# Fitting a minibinder to a PEP-utilising enzyme mobile domain

The binder covers three adjoining features of its target: a helix with both greasy and charged side chains, a glycine-rich loop, and a strand near the N-terminus. The target is a PEP-utilising enzyme mobile domain-containing protein from the Patescibacteria group, and the binder is a 76-residue, three-helix miniprotein. All structures and binding outcomes here are computed, not measured.

Target: MQFKGISACPGKASGLVCIINHTDQFAHCTEENIVLLNQVKPNAALAKKVKAILAVHGGVTSHAAIVARENNKPAIVGLSEEILWKIKNGDMVEVDAEKGIVRKID

Starting binder: SVEEAKRLMNEVRDKAVEAYRRGLLDDDRLEKMFDKTDERILKAFEEGDIEANAEGYIEIFEELKKFLEEYFRERQ

A model of the two together, with the target as the first chain:
Amino acid sequence: MQFKGISACPGKASGLVCIINHTDQFAHCTEENIVLLNQVKPNAALAKKVKAILAVHGGVTSHAAIVARENNKPAIVGLSEEILWKIKNGDMVEVDAEKGIVRKID
Amino acid sequence: SVEEAKRLMNEVRDKAVEAYRRGLLDDDRLEKMFDKTDERILKAFEEGDIEANAEGYIEIFEELKKFLEEYFRERQ
Repeated sequence: MQFKGISACPGKASGLVCIINHTDQFAHCTEENIVLLNQVKPNAALAKKVKAILAVHGGVTSHAAIVARENNKPAIVGLSEEILWKIKNGDMVEVDAEKGIVRKID
Repeated sequence: SVEEAKRLMNEVRDKAVEAYRRGLLDDDRLEKMFDKTDERILKAFEEGDIEANAEGYIEIFEELKKFLEEYFRERQ
């Protein structure tokens, strides 16, 4: 199962999804995680900690895209809300940010 | 062309990073323009990514580029 978005910063990564709906949830993410932001603005500390940044909505000028680019972190933005229905915390995903593709690992 | 759309995207992205580094992202005028641009990008993406809908992205990015060039010039 794949999801397509807009490449914000190239790179590849695999890891466990950490879904963030509110900034107080940043502490839930670890170095093993790929963060999936549900319209939440990341900070540099989160970007440096996680393996990759995924964002529902947004474009190349969103905070997620800018923070990712500044920290050279693989990132995909503009993802459909559909991903929130089909991916859960702890799911393993592969991210190819250059192609803008997120793939769920079964 | 797809190449032109990608070049413009890279240009506006780099200018947005510069604004971030200068502490300007909280400026109301800039924030409003970025929000408008992101909404337009999301609409264009419904019709296809940059590879499939290059002309739609070119229009959006050219407008943002002109805004950013003027914005930074005003801050000299």

Each design is built on the best design so far and compared with it. Residues belong to the binder unless identified as the target's.

## Arg69 and the glycine-rich loop of the target

In what direction, if any, would R13A+A44L move binding? Arg13, on helix 1, lies against the target's Arg69, while Ala44, on helix 2, makes no lasting contact.

Prediction: sharply upward. Ala13 still meets target Arg69, Asn10 gains a hydrogen bond to it, and Leu44 stays off the interface. Separating two positive charges is the likely benefit, though Leu44 may contribute. Both changes are carried forward.

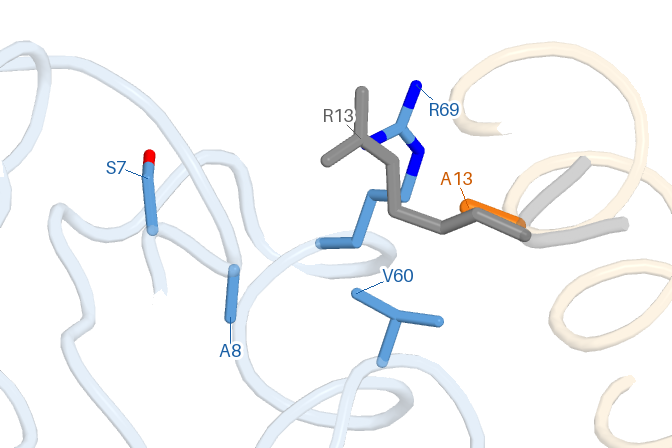
R13A near target Val60 and Arg69, with the old side chain gray, the new one orange and target residues blue. The close-ups each come from a single predicted structure, whose polar contacts are dashed; a bond that most other predictions lack is treated as absent in the text.

What happens to affinity when I41L+L64A is introduced? Ile41, on helix 2, only grazes target Ile6, and Leu64, on helix 3, only grazes target Thr61.

Prediction: affinity rises. Leu41 nestles against target Ile6, Gly59 and Val60, while Ala64 has no steady contact. Leucine branches farther from the backbone than isoleucine, which may suit this hydrophobic patch. Both changes are kept.

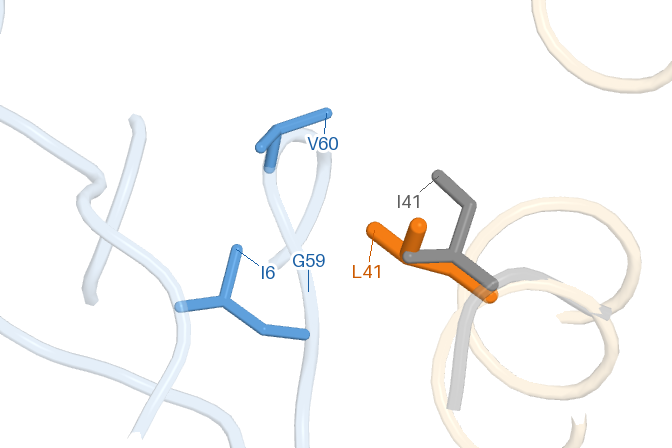
I41L with target Ile6, Gly59 and Val60.

## Across the target's strand, loop and helix

Is binding lost with L25N+F45W? Leu25, in the loop after helix 1, rests on target His63 and Ile66. Phe45, on helix 2, covers target Lys4, Gly5 and Ile6.

Prediction: yes, it declines steeply. Trp45 covers the same residues, but polar Asn25 just brushes His63. Lost hydrophobic contact is a plausible cause, although the larger ring may also fit poorly.

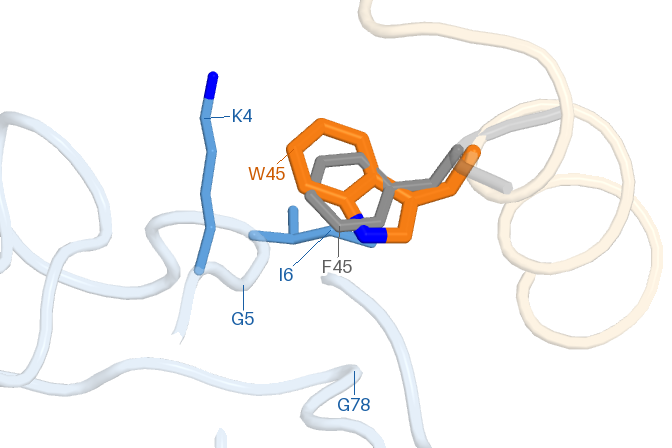
F45W with target Lys4, Gly5, Ile6 and Gly78.

Will F34L+D38Y let the binder engage more strongly? On helix 2, Phe34 contacts target Thr61 and Ile66 and makes a backbone hydrogen bond to Thr61. Asp38 hydrogen-bonds to the target's backbone from Val60 to Ser62, and to the Thr61 side chain.

Prediction: no, far less strongly. Tyr38 leans on target Thr61, Ser62 and Ala65 without those bonds, and Leu34 makes only glancing contacts. A compact carboxylate can accept several hydrogen bonds from a loop, a role tyrosine probably cannot fill.

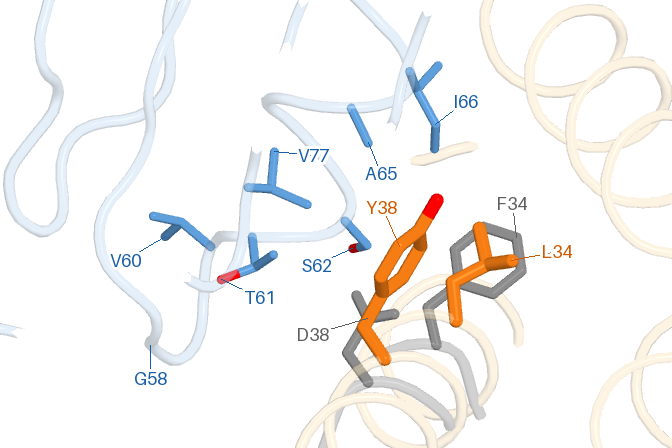
F34L+D38Y with target Val60, Thr61, Ser62, Ala65 and Ile66.

Is binding lower or higher after Y20L+F34Y? Tyr20, on helix 1, spans target Ile66, Val67 and Glu70, while Phe34 sits on target Thr61 and Ile66.

Prediction: much lower. No reliable bound arrangement emerges, so contacts cannot tell us which change is responsible.

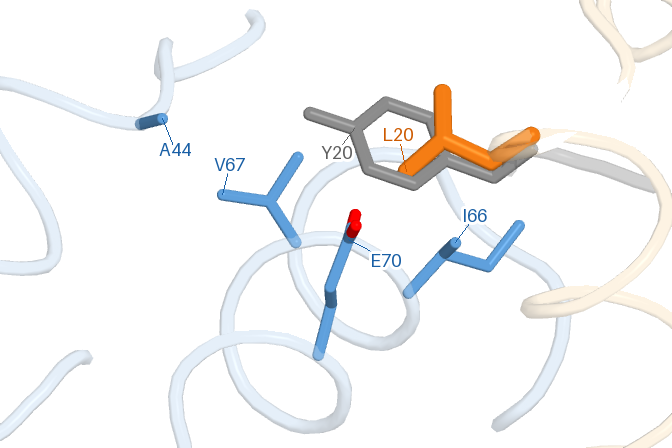
Y20L with target Ile66, Val67 and Glu70.

Which way, if any, would L25Y+F61I move binding? Leu25 lies on target His63 and Ile66, and Phe61 reaches from helix 3 to target Val60.

Prediction: far downward. Tyr25 keeps both neighbours and adds a hydrogen bond to the backbone of target Thr61. However, Ile61 misses Val60, Met9 loses it too, and Tyr20 slips off target Val67 and Glu70. The lost packing seems to outweigh the new bond.

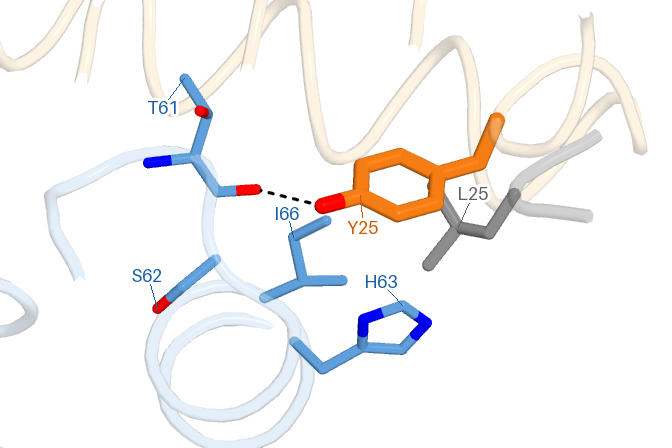
L25Y with target Thr61, His63 and Ile66.

## The target's helix and the loop before it

How does affinity respond to Y20K+L25Q? Tyr20 covers target Ile66, Val67 and Glu70, and Leu25 covers target His63 and Ile66.

Prediction: affinity falls. Lys20 forms a salt bridge with Glu70, but Arg21 loses its own, and Gln25 makes no steady contact. The design appears to swap one salt bridge for another while giving up hydrophobic cover.

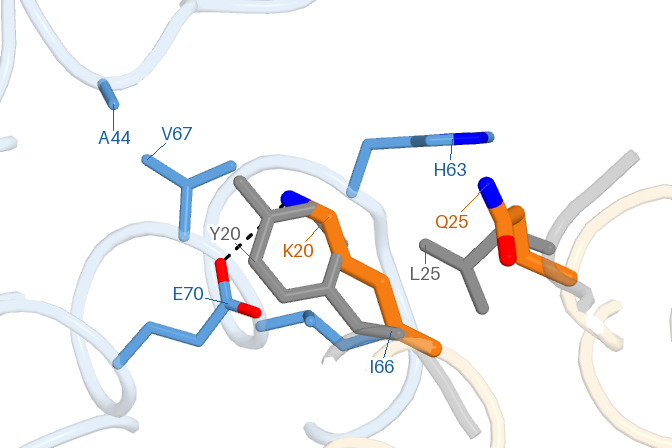
Y20K+L25Q with target His63, Ile66, Val67 and Glu70.

Does Y20F+R21Q cost any binding? Tyr20 lies along the target's helix, and its neighbour Arg21 forms a salt bridge with target Glu70.

Prediction: yes, binding declines. Phe20 keeps target Ile66 and Glu70 but not Val67, and Gln21 offers Glu70 a neutral hydrogen bond. Either the shorter ring or the missing charge could be responsible.

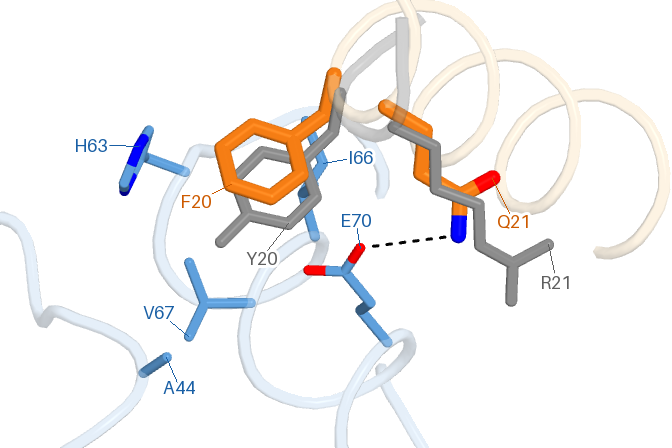
Y20F+R21Q with target Ile66, Val67 and Glu70.

Will Y20F+D38H strengthen the binder's grip? Tyr20 contacts target Ile66, Val67 and Glu70, while Asp38 bonds to the target's loop from Val60 to Ser62.

Prediction: no, it weakens greatly, and the binder finds no dependable placement. Y20F did less harm alongside R21Q, so suspicion falls on His38, which probably cannot reproduce the carboxylate's bonds.

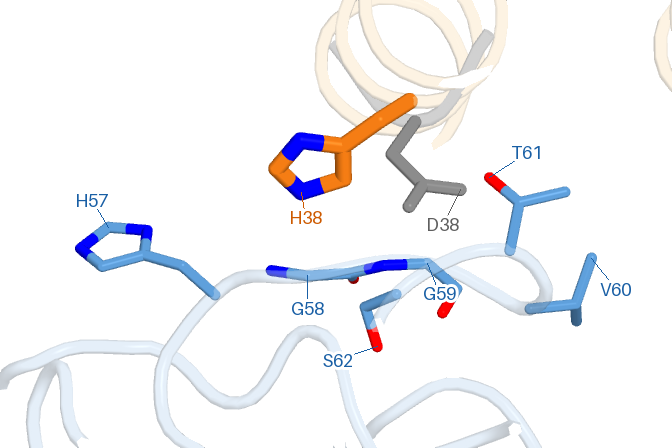
D38H with the target's loop from His57 to Ser62.

Is binding lower or higher after E31S+F34L? Glu31, on helix 2, only skims target Lys41, and Phe34 meets target Thr61 and Ile66.

Prediction: neither; essentially the same. Ser31 makes no lasting contact. Leu34 loses Ile66 but keeps its packing and backbone bond with Thr61. Leucine thus seems tolerable here, which points to D38Y as the main problem in F34L+D38Y. The best design so far stays as it is.

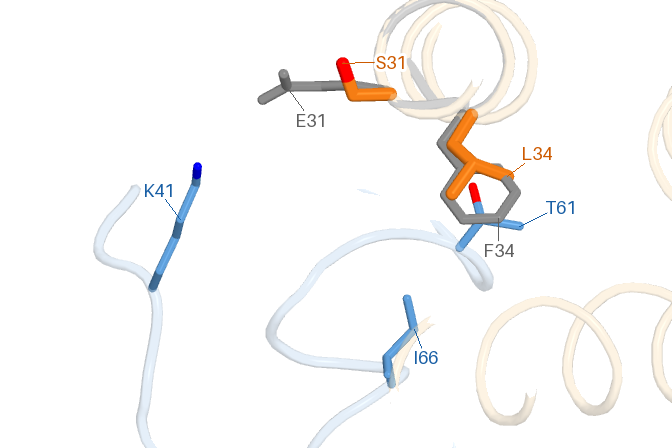
E31S+F34L with target Lys41, Thr61 and Ile66.

## The target's strand and charged side chains

In what direction, if any, would L41I+F45G shift binding? Leu41 contacts target Ile6, Gly59 and Val60, and Phe45 lies across target Lys4 to Ile6.

Prediction: steeply downward. Ile41 again only grazes Ile6, and Gly45 has no side chain to cover the strand. Much of the hydrophobic patch is probably left bare, and glycine may also loosen helix 2.

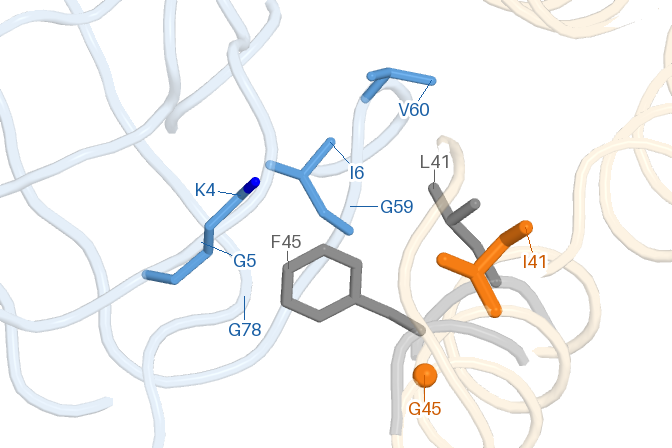
L41I+F45G with target Lys4, Gly5, Ile6, Gly59 and Val60.

What happens to affinity with D14L+R21H? On helix 1, Asp14 forms a salt bridge with target Arg69, and Arg21 forms one with target Glu70.

Prediction: affinity falls sharply. Leu14 makes no steady contact, and largely neutral His21 touches and hydrogen-bonds to Glu70. Val17 and Tyr20 also lose contacts, suggesting that the two charge pairs help seat helix 1.

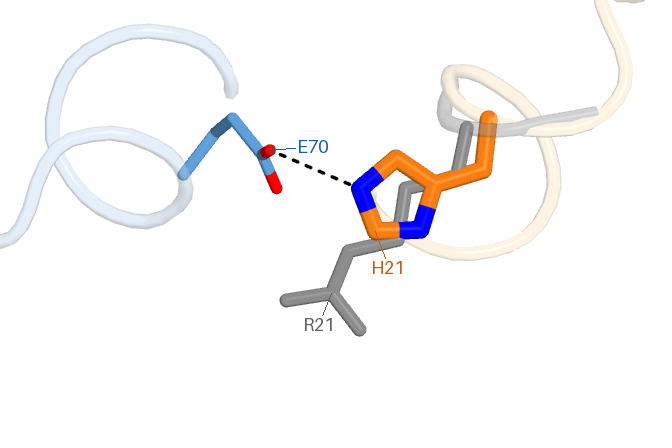
R21H with target Glu70.

Is binding lost with R21N+F34S? Arg21 pairs with target Glu70, and Phe34 rests against target Thr61 and Ile66.

Prediction: yes, it drops heavily. The complex is too uncertain to show contacts. Removing a charge pair and a hydrophobic side chain together may simply be too much.

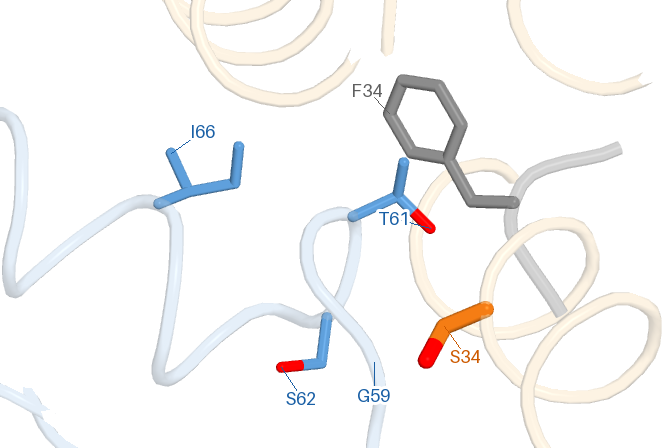
F34S with target Gly59, Thr61, Ser62 and Ile66.

Will R21Y+D49P let the binder engage more strongly? Arg21 makes its salt bridge with target Glu70, and Asp49, in the loop after helix 2, makes another with target Lys4.

Prediction: no, much less strongly. Tyr21 touches and hydrogen-bonds to Glu70, while Pro49 hardly reaches Lys4. Losing charge pairs at both ends of the interface is the likely cost, and proline may also reshape the loop.

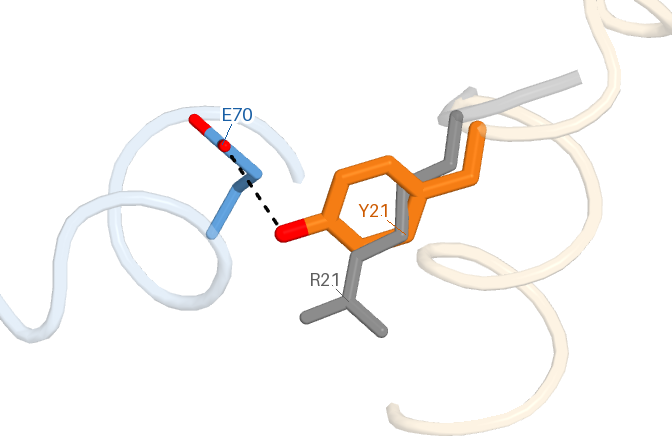
R21Y with target Glu70.

Does F34L+L42I leave binding lower or higher? Phe34 contacts target Thr61 and Ile66, and Leu42, on helix 2, contacts target His57 and Gly78.

Prediction: lower. Leu34 holds on to Thr61, but Ile42 trades both its partners for target Gly58, which Asp38 no longer touches. Since F34L was tolerated alongside E31S, isoleucine's shape at 42 is the likelier cause.

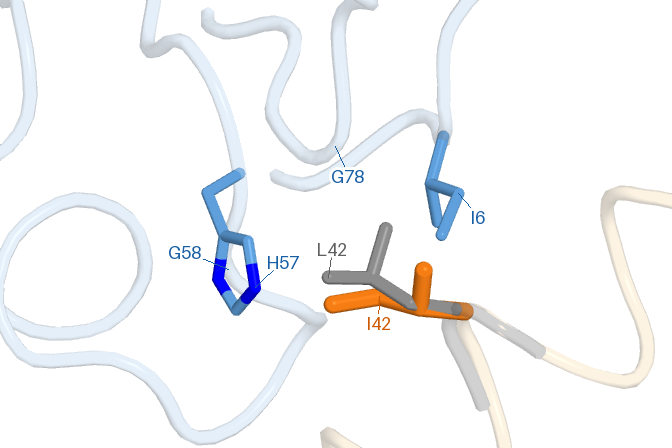
L42I with target Ile6, His57, Gly58 and Gly78.

Which way, if any, would F45L+D49S move binding? Phe45 covers target Lys4, Gly5 and Ile6, and Asp49 pairs with that same Lys4.

Prediction: far downward. Leu45 keeps only Gly5 and Ile6, and Ser49 merely brushes Lys4. The lysine loses both its aromatic neighbour and its countercharge, which may explain the drop.

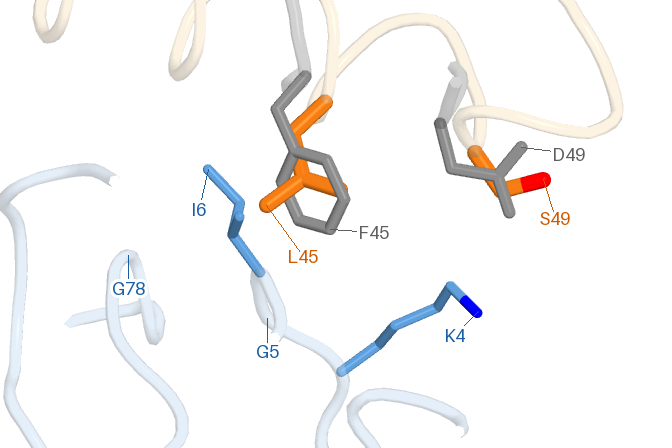
F45L+D49S with target Lys4, Gly5 and Ile6.

## What this target wants from a binder

The best design overall carries R13A+I41L+A44L+L64A. Its modelled interface is confident, and it is predicted to bind far better than the starting binder.

Final binder: SVEEAKRLMNEVADKAVEAYRRGLLDDDRLEKMFDKTDERLLKLFEEGDIEANAEGYIEIFEEAKKFLEEYFRERQ

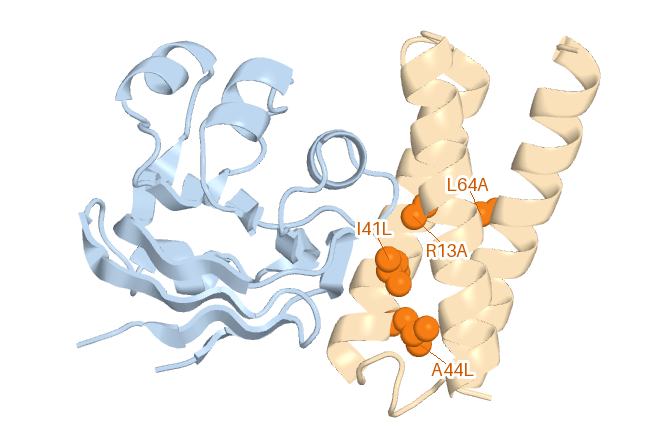
The final complex, with the target pale blue, the binder pale orange and side chains that differ from the start as orange spheres.

Changes came in pairs, so preferences at single positions are inferences. At the target's loop, the predictions favor the compact carboxylate of Asp38 over bulky rings, with Phe61 against target Val60. Position 34 appears to accept phenylalanine or leucine. Toward the strand, they favor leucine over isoleucine at 41 and 42, and phenylalanine at 45. On the target's helix, they favor Tyr20 and Leu25 covering the surface around Ile66.

Around this core, the predictions favor matched charges: Asp14 with target Arg69, Arg21 with target Glu70, and Asp49 with target Lys4. They favor a small, neutral residue at 13 over a positive charge facing Arg69, and they disfavor trading salt bridges or hydrophobic packing for a lone hydrogen bond.